# Shaping a minibinder to the sheet of a DUF4936 protein

A beta sheet poses a mixed chemical problem for a binder. Its edge offers backbone groups that need precisely aligned hydrogen bonds, while its face can set aromatic and aliphatic side chains right beside charged ones. The site on this target, a DUF4936 family protein from Crenobacter, has all of these features, so a partner must cover greasy surface without stranding polar groups.

Target sequence: MISELLVQDSKASLYVYYRPPAPSAALAREVRALQTALAVQYGVRGQLLARRDAKGETWMEVYEGLADPRAFDTALAGALAEASLSARLGARHHEWFAPYPDSD

Starting binder, a 77-residue miniprotein: MFTIGGYEIDIEIRERPSKDDPGKIVYTATIAARRIATGKTTAMTGNREYDTREEAHDFGVWAAHPYVRQLEREAAQ

Co-folded model of the target and the binder:
């Protein structure tokens, strides 16, 4: 759910992180392909980051400056289902961010 | 506090009662970035509730990297 801070002040960014049960370069390429398709269709820049730490391998998708966060979240869920990615990525944790402007 | 690219980063962790369980304390992360060249600050505040300060801080540190990449891209425009 989008917080009241995100709704009122600026375009939201969506960060989604999860632990794929079977991470692989091929799976990462499928996620990147999905992000490219979303960029073409919605004009939303997607990024995919990965790190390995004491908890294992974790991936993070980043979607910046969303003009309509609710519509994008729905589109992302649909694209994941159409690509048969939902179960292969695992439990996805959504973090919505609202950047604040600079001040002196 | 730490530096990524042209920015000094501070991860601010806030505590508050959980929305779902008011007897439980949860943690949220704000990523504050100060541009070294100008001294101007901006921040990105997240809405996810974490069970521990360490979890919130760990996520904040990781998310700061793409956040700085975004800020540098915007500054170059």
């Amino acid at each position: 759910m989008i917080s009241e801070l995100l709704v009122q002040d600026s375009k939201a960014s969506l960060y989604v992180y999860y632990r794929p049960p079977a991470p692989s370069a091929a799976l990462a390429r499928e996620v990147r392909a999905l992000q490219t398709a979303l960029a073409v269709q919605y004009g939303v820049r997607g990024q995919l980051l990965a790190r390995r730490d004491a908890k294992g391998e974790t991936w993070m998708e980043v979607y910046e400056g969303l003009a309509d966060p609710r519509a994008f979240d729905t589109a992302l869920a649909g694209a994941l289902a159409e690509a048969s990615l939902s179960a292969r990525l695992g439990a996805r944790h959504h973090e919505w961010f609202a950047p604040y402007p600079d001040s002196d | 506090m730490f530096t990524i690219g042209g920015y000094e980063i501070d991860i601010e962790i806030r505590e508050r009662p959980s929305k779902d369980d008011p007897g439980k304390i949860v943690y949220t992360a704000t990523i504050a970035a100060r541009r070294i060249a100008t001294g101007k600050t901006t921040a990105m505040t997240g809405n996810r509730e974490y069970d521990t300060r360490e979890e919130a801080h760990d996520f904040g540190v990781w998310a700061a990297h793409p956040y700085v990449r975004q800020l540098e891209r915007e500054a170059a425009q």

All structures and outcomes here are computed from models of the complex, and none is measured.

At the start, the binder's strand 4 and the following loop run along the target's Trp96 to Tyr100, making backbone hydrogen bonds. The binder's helix 1 lies across the sheet face, over the target's Tyr15, Tyr17, Leu49 and Met60. Every mutation is in the binder, and each variant is compared with the baseline, the best design up to that point.

## 1. P66R

P66R, in helix 1, is predicted to bind far worse. The binder's Pro66 rests on the target's Tyr15, Leu49 and Val62, and with arginine the model finds no reliable binding arrangement. A compact, nonpolar ring suits this patch, whereas a long, charged side chain is probably hard to bury. The starting design remains the baseline.

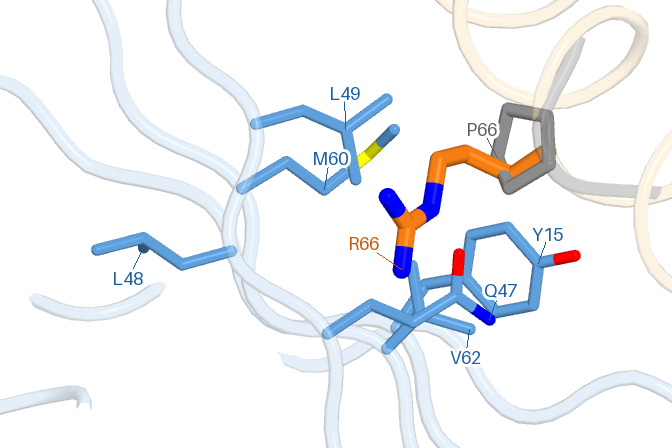
P66R overlaid on the earlier design's pose near target Tyr15, Leu49 and Val62, with the old side chain gray, the new one orange and target residues blue. Each close-up shows one of several predicted models, with close polar atoms joined by dashes; only those that persist from model to model count as bonds in the text.

## 2. M44I

M44I, in strand 4, gives a predicted loss. The binder's Met44 lies against the target's Tyr15 and Phe97, while the isoleucine variant cannot be placed with confidence. Both residues are hydrophobic, so shape is the likely issue: flexible methionine can settle between rings, but isoleucine branches close to the backbone. The baseline is unchanged.

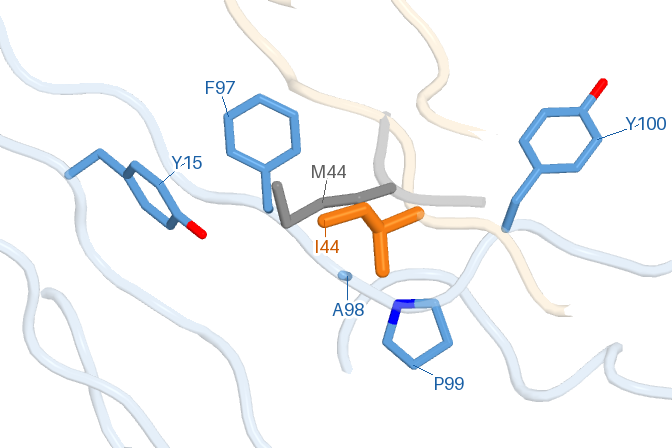
M44I with target Tyr15 and Phe97.

## 3. M44V/Y50N/Y67F

M44V/Y50N/Y67F is far inferior by the score, and its position on the target is uncertain. Valine puts another short, branched residue at binder position 44. Asparagine replaces the loop's Tyr50, which hydrogen bonds to the target's Tyr17 and Glu95, and phenylalanine replaces a helix tyrosine that only grazes target Tyr15. The blame cannot be divided, and all three are dropped.

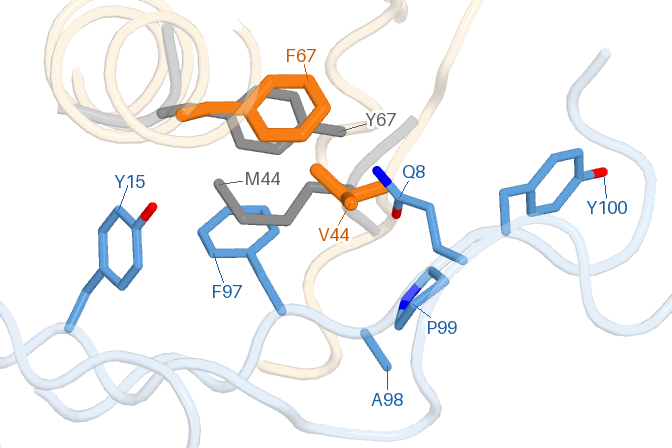
M44V/Y67F with target Tyr15 and Phe97.

## 4. K19R/A29T/N47D

K19R/A29T/N47D is predicted to boost binding greatly and becomes the baseline. The binder's loop position 19 has no lasting target contact with either residue, and position 29 in strand 3 still just brushes target Phe97. In the loop after strand 4, Asp47 keeps asparagine's hydrogen bonds and packing with target Trp96 but loses a backbone bond to Glu95.

Nearby, the binder's Tyr50 gains packing on target Glu95, and its Arg48 loses a hydrogen bond to target His93. These small shifts do not explain the gain, and no single mutation can take the credit.

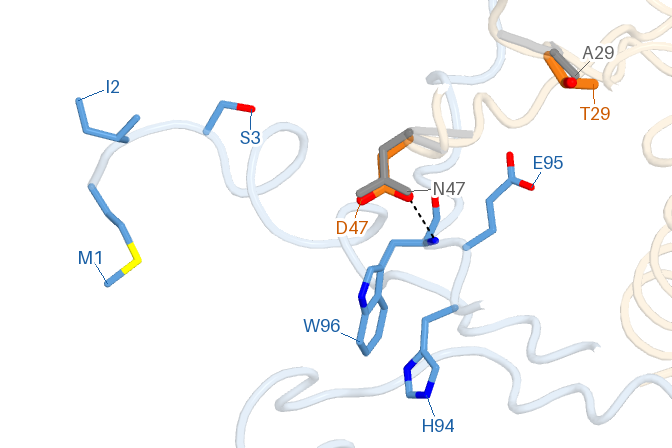
N47D/A29T with target His94, Glu95 and Trp96.

## 5. T30I

T30I, in strand 3, brings a large predicted gain and is carried forward. Threonine makes no persistent contact, whereas isoleucine packs against the target's Tyr100. Keeping the branched shape while trading a hydroxyl for more hydrocarbon plausibly gives that ring a better surface to rest on.

The contacts around target Tyr17 change too: the binder's Trp62 now reaches it, while Arg48 and Tyr50 lose their hydrogen bonds to it. Binder Phe59 also leaves target Tyr15.

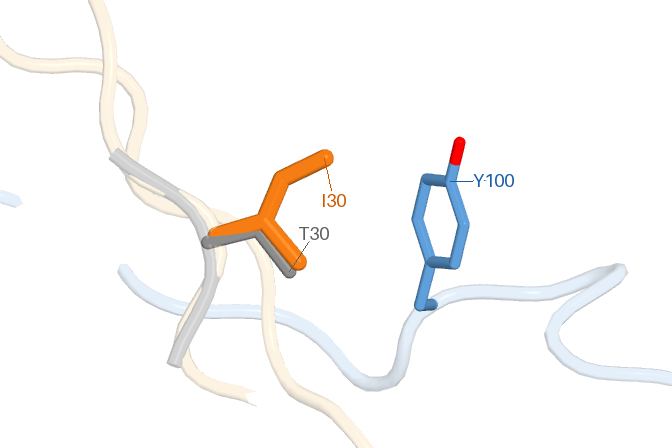
T30I with target Tyr100.

## 6. T45A

T45A, in strand 4, is predicted to bind better and joins the baseline. Like threonine, alanine makes a backbone hydrogen bond with the target's Ala98 and packs on Tyr100. The unchanged contacts leave the gain unexplained, although a smaller side chain with no hydroxyl may sit more easily beside the ring.

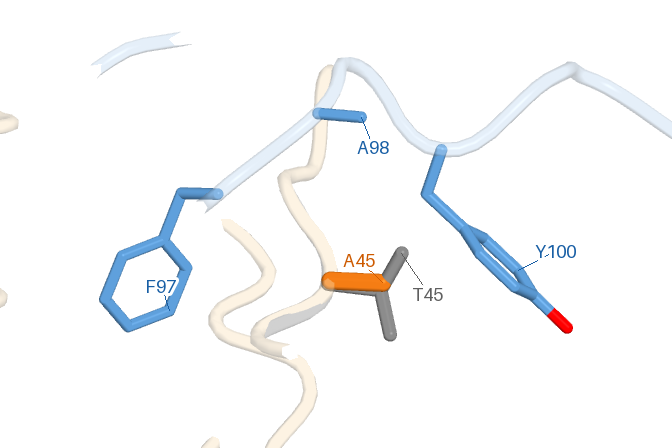
T45A with target Phe97, Ala98 and Tyr100.

## 7. R14M

R14M, in strand 2, is predicted to diminish binding sharply and is set aside. In the baseline, the binder's Arg14 hydrogen bonds to the target's Tyr100. Methionine is long but has no side-chain donor, and it makes no stable contact. The binder's Arg48 and Tyr50 regain their bonds to target Tyr17 as Trp62 loses touch with it, an exchange that apparently does not compensate.

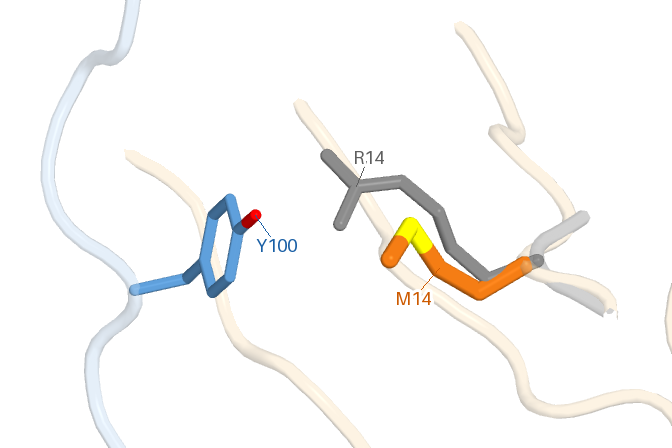
R14M with target Tyr100.

## 8. A43L/R48G/Y50H

A43L/R48G/Y50H is predicted to bind much worse, so the baseline stands. In strand 4, Leu43 preserves alanine's backbone bond and packing with target Tyr100. In the loop, Gly48 gives up arginine's packing on the target's Tyr17, His93 and Glu95, making only a backbone bond to Glu95. His50 still hydrogen bonds to that glutamate but no longer packs on it.

The salt bridge from binder Asp58 to target Arg51 also disappears. The thinner loop is a plausible cause of the loss, but the mutations are not separated.

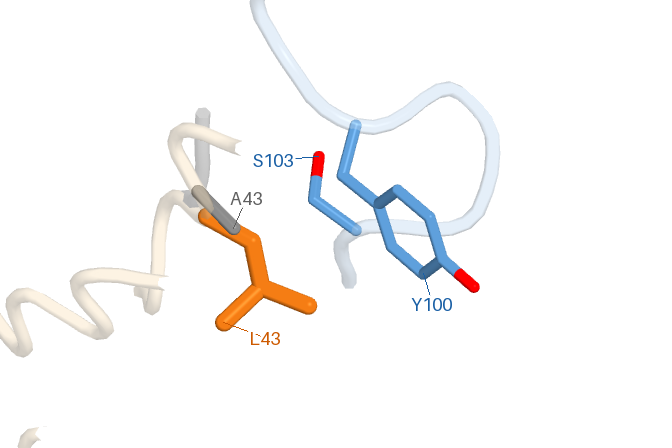
A43L with target Tyr100 and Ser103.

## 9. Q70L

With Q70L, in helix 1, the predicted loss is large, and glutamine stays. Both side chains pack against the target's Glu64, but a polar amide is probably a better neighbour for a carboxylate than leucine's hydrocarbon. Farther away, binder Trp62 loses target Tyr17, and binder Asp47 comes close to the like-charged target Glu95.

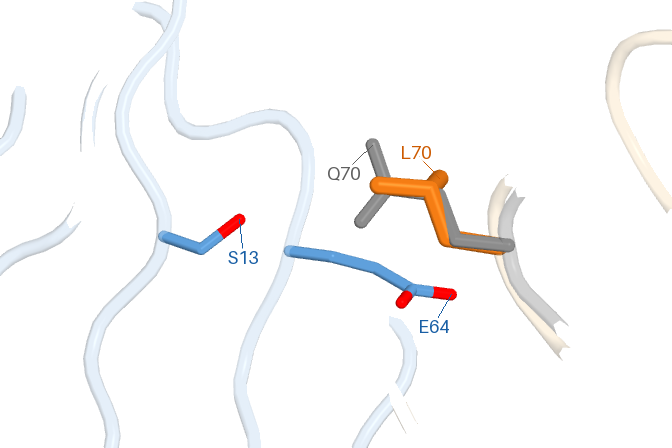
Q70L with target Ser13 and Glu64.

## 10. R14A

R14A is far inferior by the score and is discarded. Alanine in strand 2 makes no lasting target contact, so the hydrogen bond to Tyr100 goes, as does the packing of binder Trp62 on target Tyr17 and of binder Pro66 on target Met60. Both a long and a short nonpolar replacement fare badly, suggesting that arginine's polar tip matters.

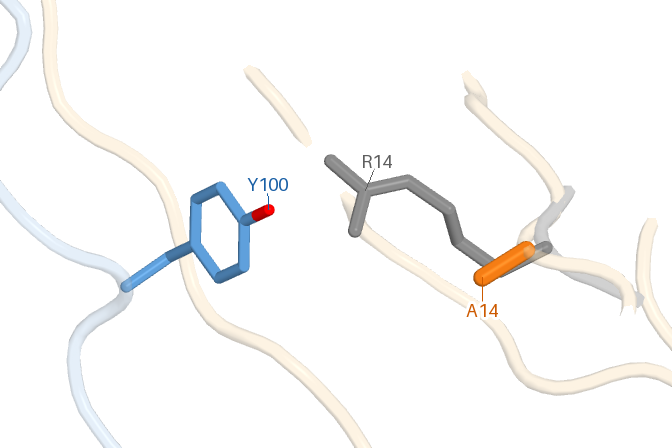
R14A with target Tyr100.

## 11. F59Y

F59Y, in helix 1, leaves predicted binding about the same. Either ring packs on the target's Tyr17, and the added hydroxyl finds no new partner there. The position seems to tolerate the extra group without benefiting, and the baseline keeps phenylalanine.

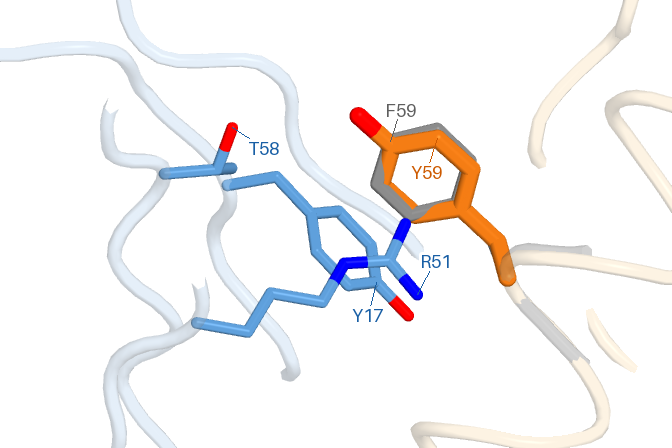
F59Y with target Tyr17, Arg51 and Thr58.

## 12. I31L/R48K/Y67F

I31L/R48K/Y67F is predicted to diminish binding greatly and is not kept. In strand 3, Leu31 loses isoleucine's contact with the target's Phe97. The loop's Lys48 still packs on target Tyr17 and Glu95 but not on His93, while helix residue 67 remains at the fringe of target Tyr15. Either lost ring contact could contribute, and binder Trp62 also parts from target Tyr17.

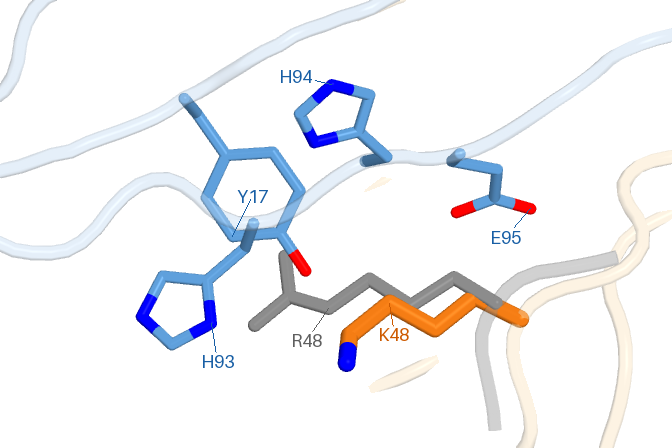
R48K with target Tyr17, His93 and Glu95.

## 13. G46F/W62Q/A63L

G46F/W62Q/A63L produces a large predicted loss, with no dependable model of the complex, and the baseline holds. The binder's Trp62 spreads from helix 1 over the target's Tyr17, Leu49 to Arg51 and Thr58 to Met60, an area glutamine is unlikely to cover. The other mutations add bulk where Gly46, in strand 4, skims target Glu95 to Phe97 and where the helix's Ala63 meets target Tyr15. Lost packing, crowding or both may be responsible.

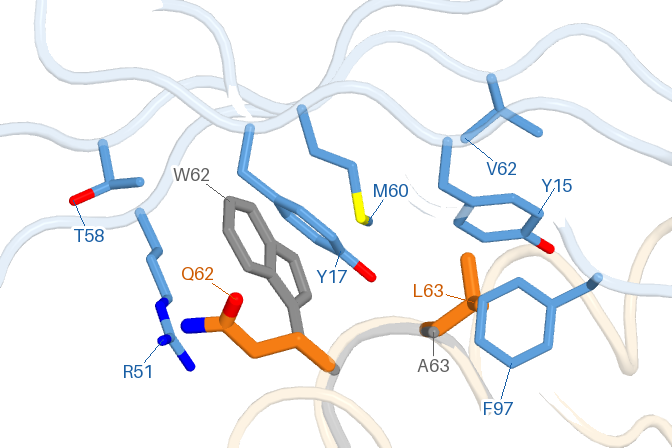
W62Q/A63L overlaid on the earlier design's pose near target Tyr15, Tyr17, Arg51 and Met60.

## 14. R48Q

R48Q, in the loop, is predicted to bind far worse, and arginine is retained. Glutamine keeps contact with the target's Glu95 but not with Tyr17 or His93. Arginine's long chain and flat, positive tip probably suit this mix of rings and acid. With the neutral replacement, binder Asp47 also lies close to target Glu95, a potentially repulsive pairing.

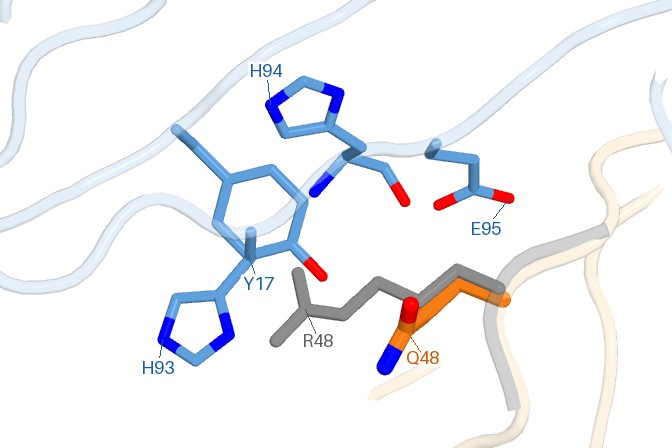
R48Q with target Tyr17, His93 and Glu95.

## 15. A43M/Y50F/A63G

A43M/Y50F/A63G scores as far inferior, leaving the baseline in place. In strand 4, Met43 keeps alanine's contacts with target Tyr100. The loop's Phe50, lacking a hydroxyl, loses the hydrogen bond to target Glu95 and most of its packing there. Gly63 removes the methyl that rests on target Tyr15 and may also loosen helix 1. The last two mutations are the likelier causes, though neither is isolated.

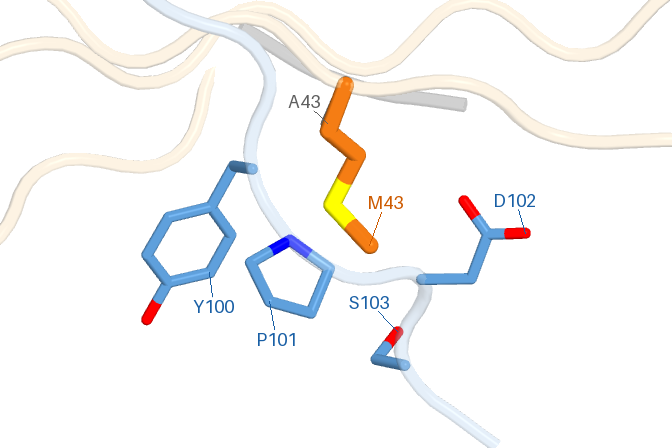
A43M with target Tyr100, Pro101 and Asp102.

## 16. R69L

R69L, in helix 1, is predicted to diminish binding substantially and is rejected. The binder's Arg69 hydrogen bonds to target Gln47 in the starting design but only grazes Leu49 in the baseline, and leucine only grazes Gln47. Such faint contacts do not account for the result. An indirect effect is possible, since binder Trp62 again loses target Tyr17.

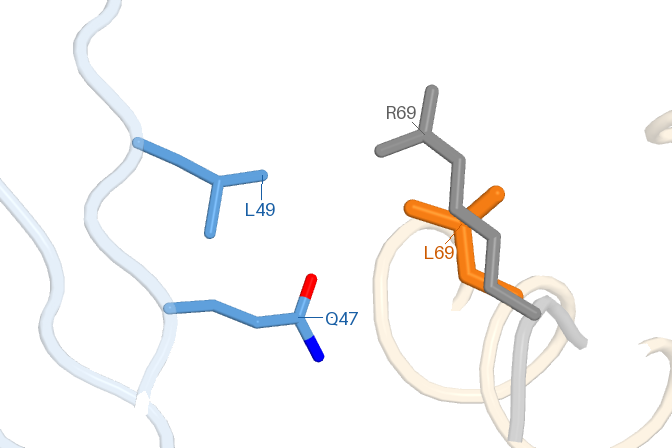
R69L with target Gln47 and Leu49.

## 17. R48K

R48K on its own is predicted to bind worse, so the baseline is unchanged. Lysine keeps the loop's positive charge and its packing on the target's Tyr17 and Glu95, but misses His93. The loss is milder than with glutamine, suggesting that length and charge do part of the job and arginine's broad guanidinium group does more. It is also milder than with I31L/R48K/Y67F, so the accompanying mutations probably add to that variant's loss.

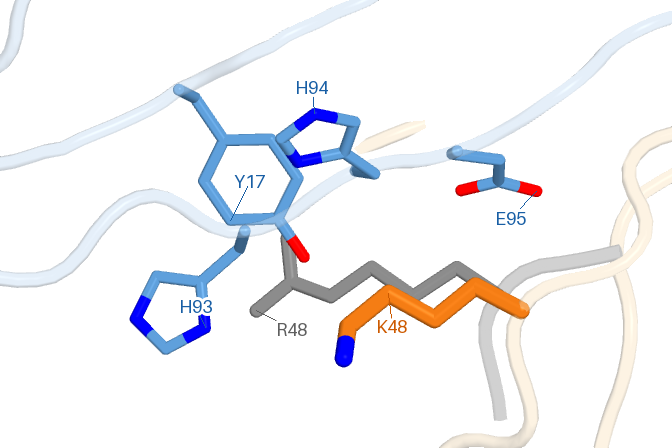
R48K with target Tyr17, His93 and Glu95.

## 18. R14T

R14T, in strand 2, is inferior by the score and is not adopted. Threonine can donate a hydrogen bond but appears too short to reach the target's Tyr100. The loss is smaller than with methionine or alanine, perhaps because the other contacts stay intact. All three replacements lose the Tyr100 bond, which supports a need for both reach and a donor.

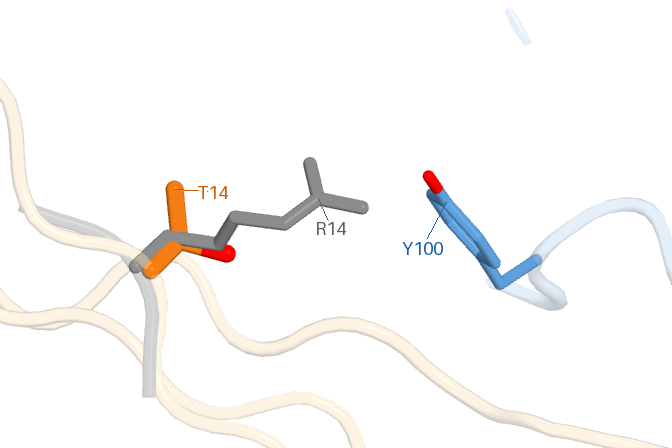
R14T with target Tyr100.

## What this target wants from a binder

The best design is variant 6, which carries K19R/A29T/T30I/T45A/N47D. It is predicted to bind far better than the starting design, and its interface is modelled with confidence.

Final sequence: MFTIGGYEIDIEIRERPSRDDPGKIVYTTIIAARRIATGKTTAMAGDREYDTREEAHDFGVWAAHPYVRQLEREAAQ

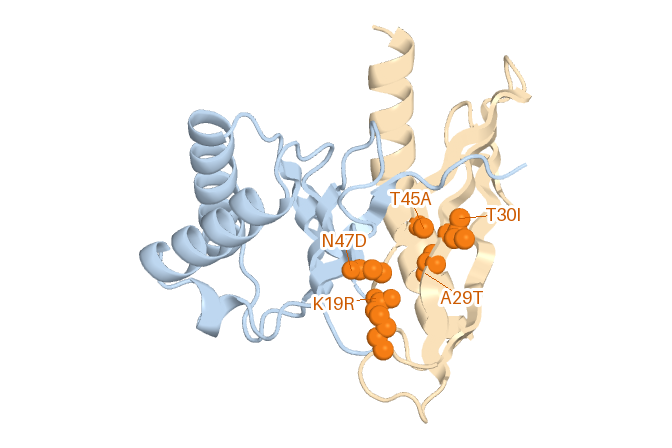
The whole final complex, with the target pale blue, the binder pale orange and side chains that differ from the start as orange spheres.

Along the sheet's edge, the predictions favor backbone pairing from binder positions 43, 45 and 47 to the target's Tyr100, Ala98 and Trp96. Around target Tyr100, they favor a hydrophobic Ile30, a small Ala45 and the long donor Arg14. Flexible Met44 suits the target's Tyr15 and Phe97, with binder Ile31 also supporting the latter. In the binder's loop, arginine is preferred at 48, spanning target Tyr17, His93 and Glu95, while Tyr50 offers that glutamate a hydrogen bond.

On the sheet face, the favored helix has a broad Trp62, a small Ala63, a compact Pro66 and either phenylalanine or tyrosine at 59. Its polar rim keeps Arg69 and Gln70, with salt bridges from Asp58 and Arg73 to the target's Arg51 and Glu64. The evidence for binder positions 31, 50, 62 and 63 comes only from combined mutations, and Asp58 and Arg73 are never varied.

The predictions argue against arginine at 66, early branching at 44, shorter replacements for the arginines at 14 and 48, and leucine at 69 or 70. They also warn against trading packing for hydrogen bonds at target Tyr17, since variants that gain those bonds while losing the binder's Trp62 contact are all predicted to bind worse.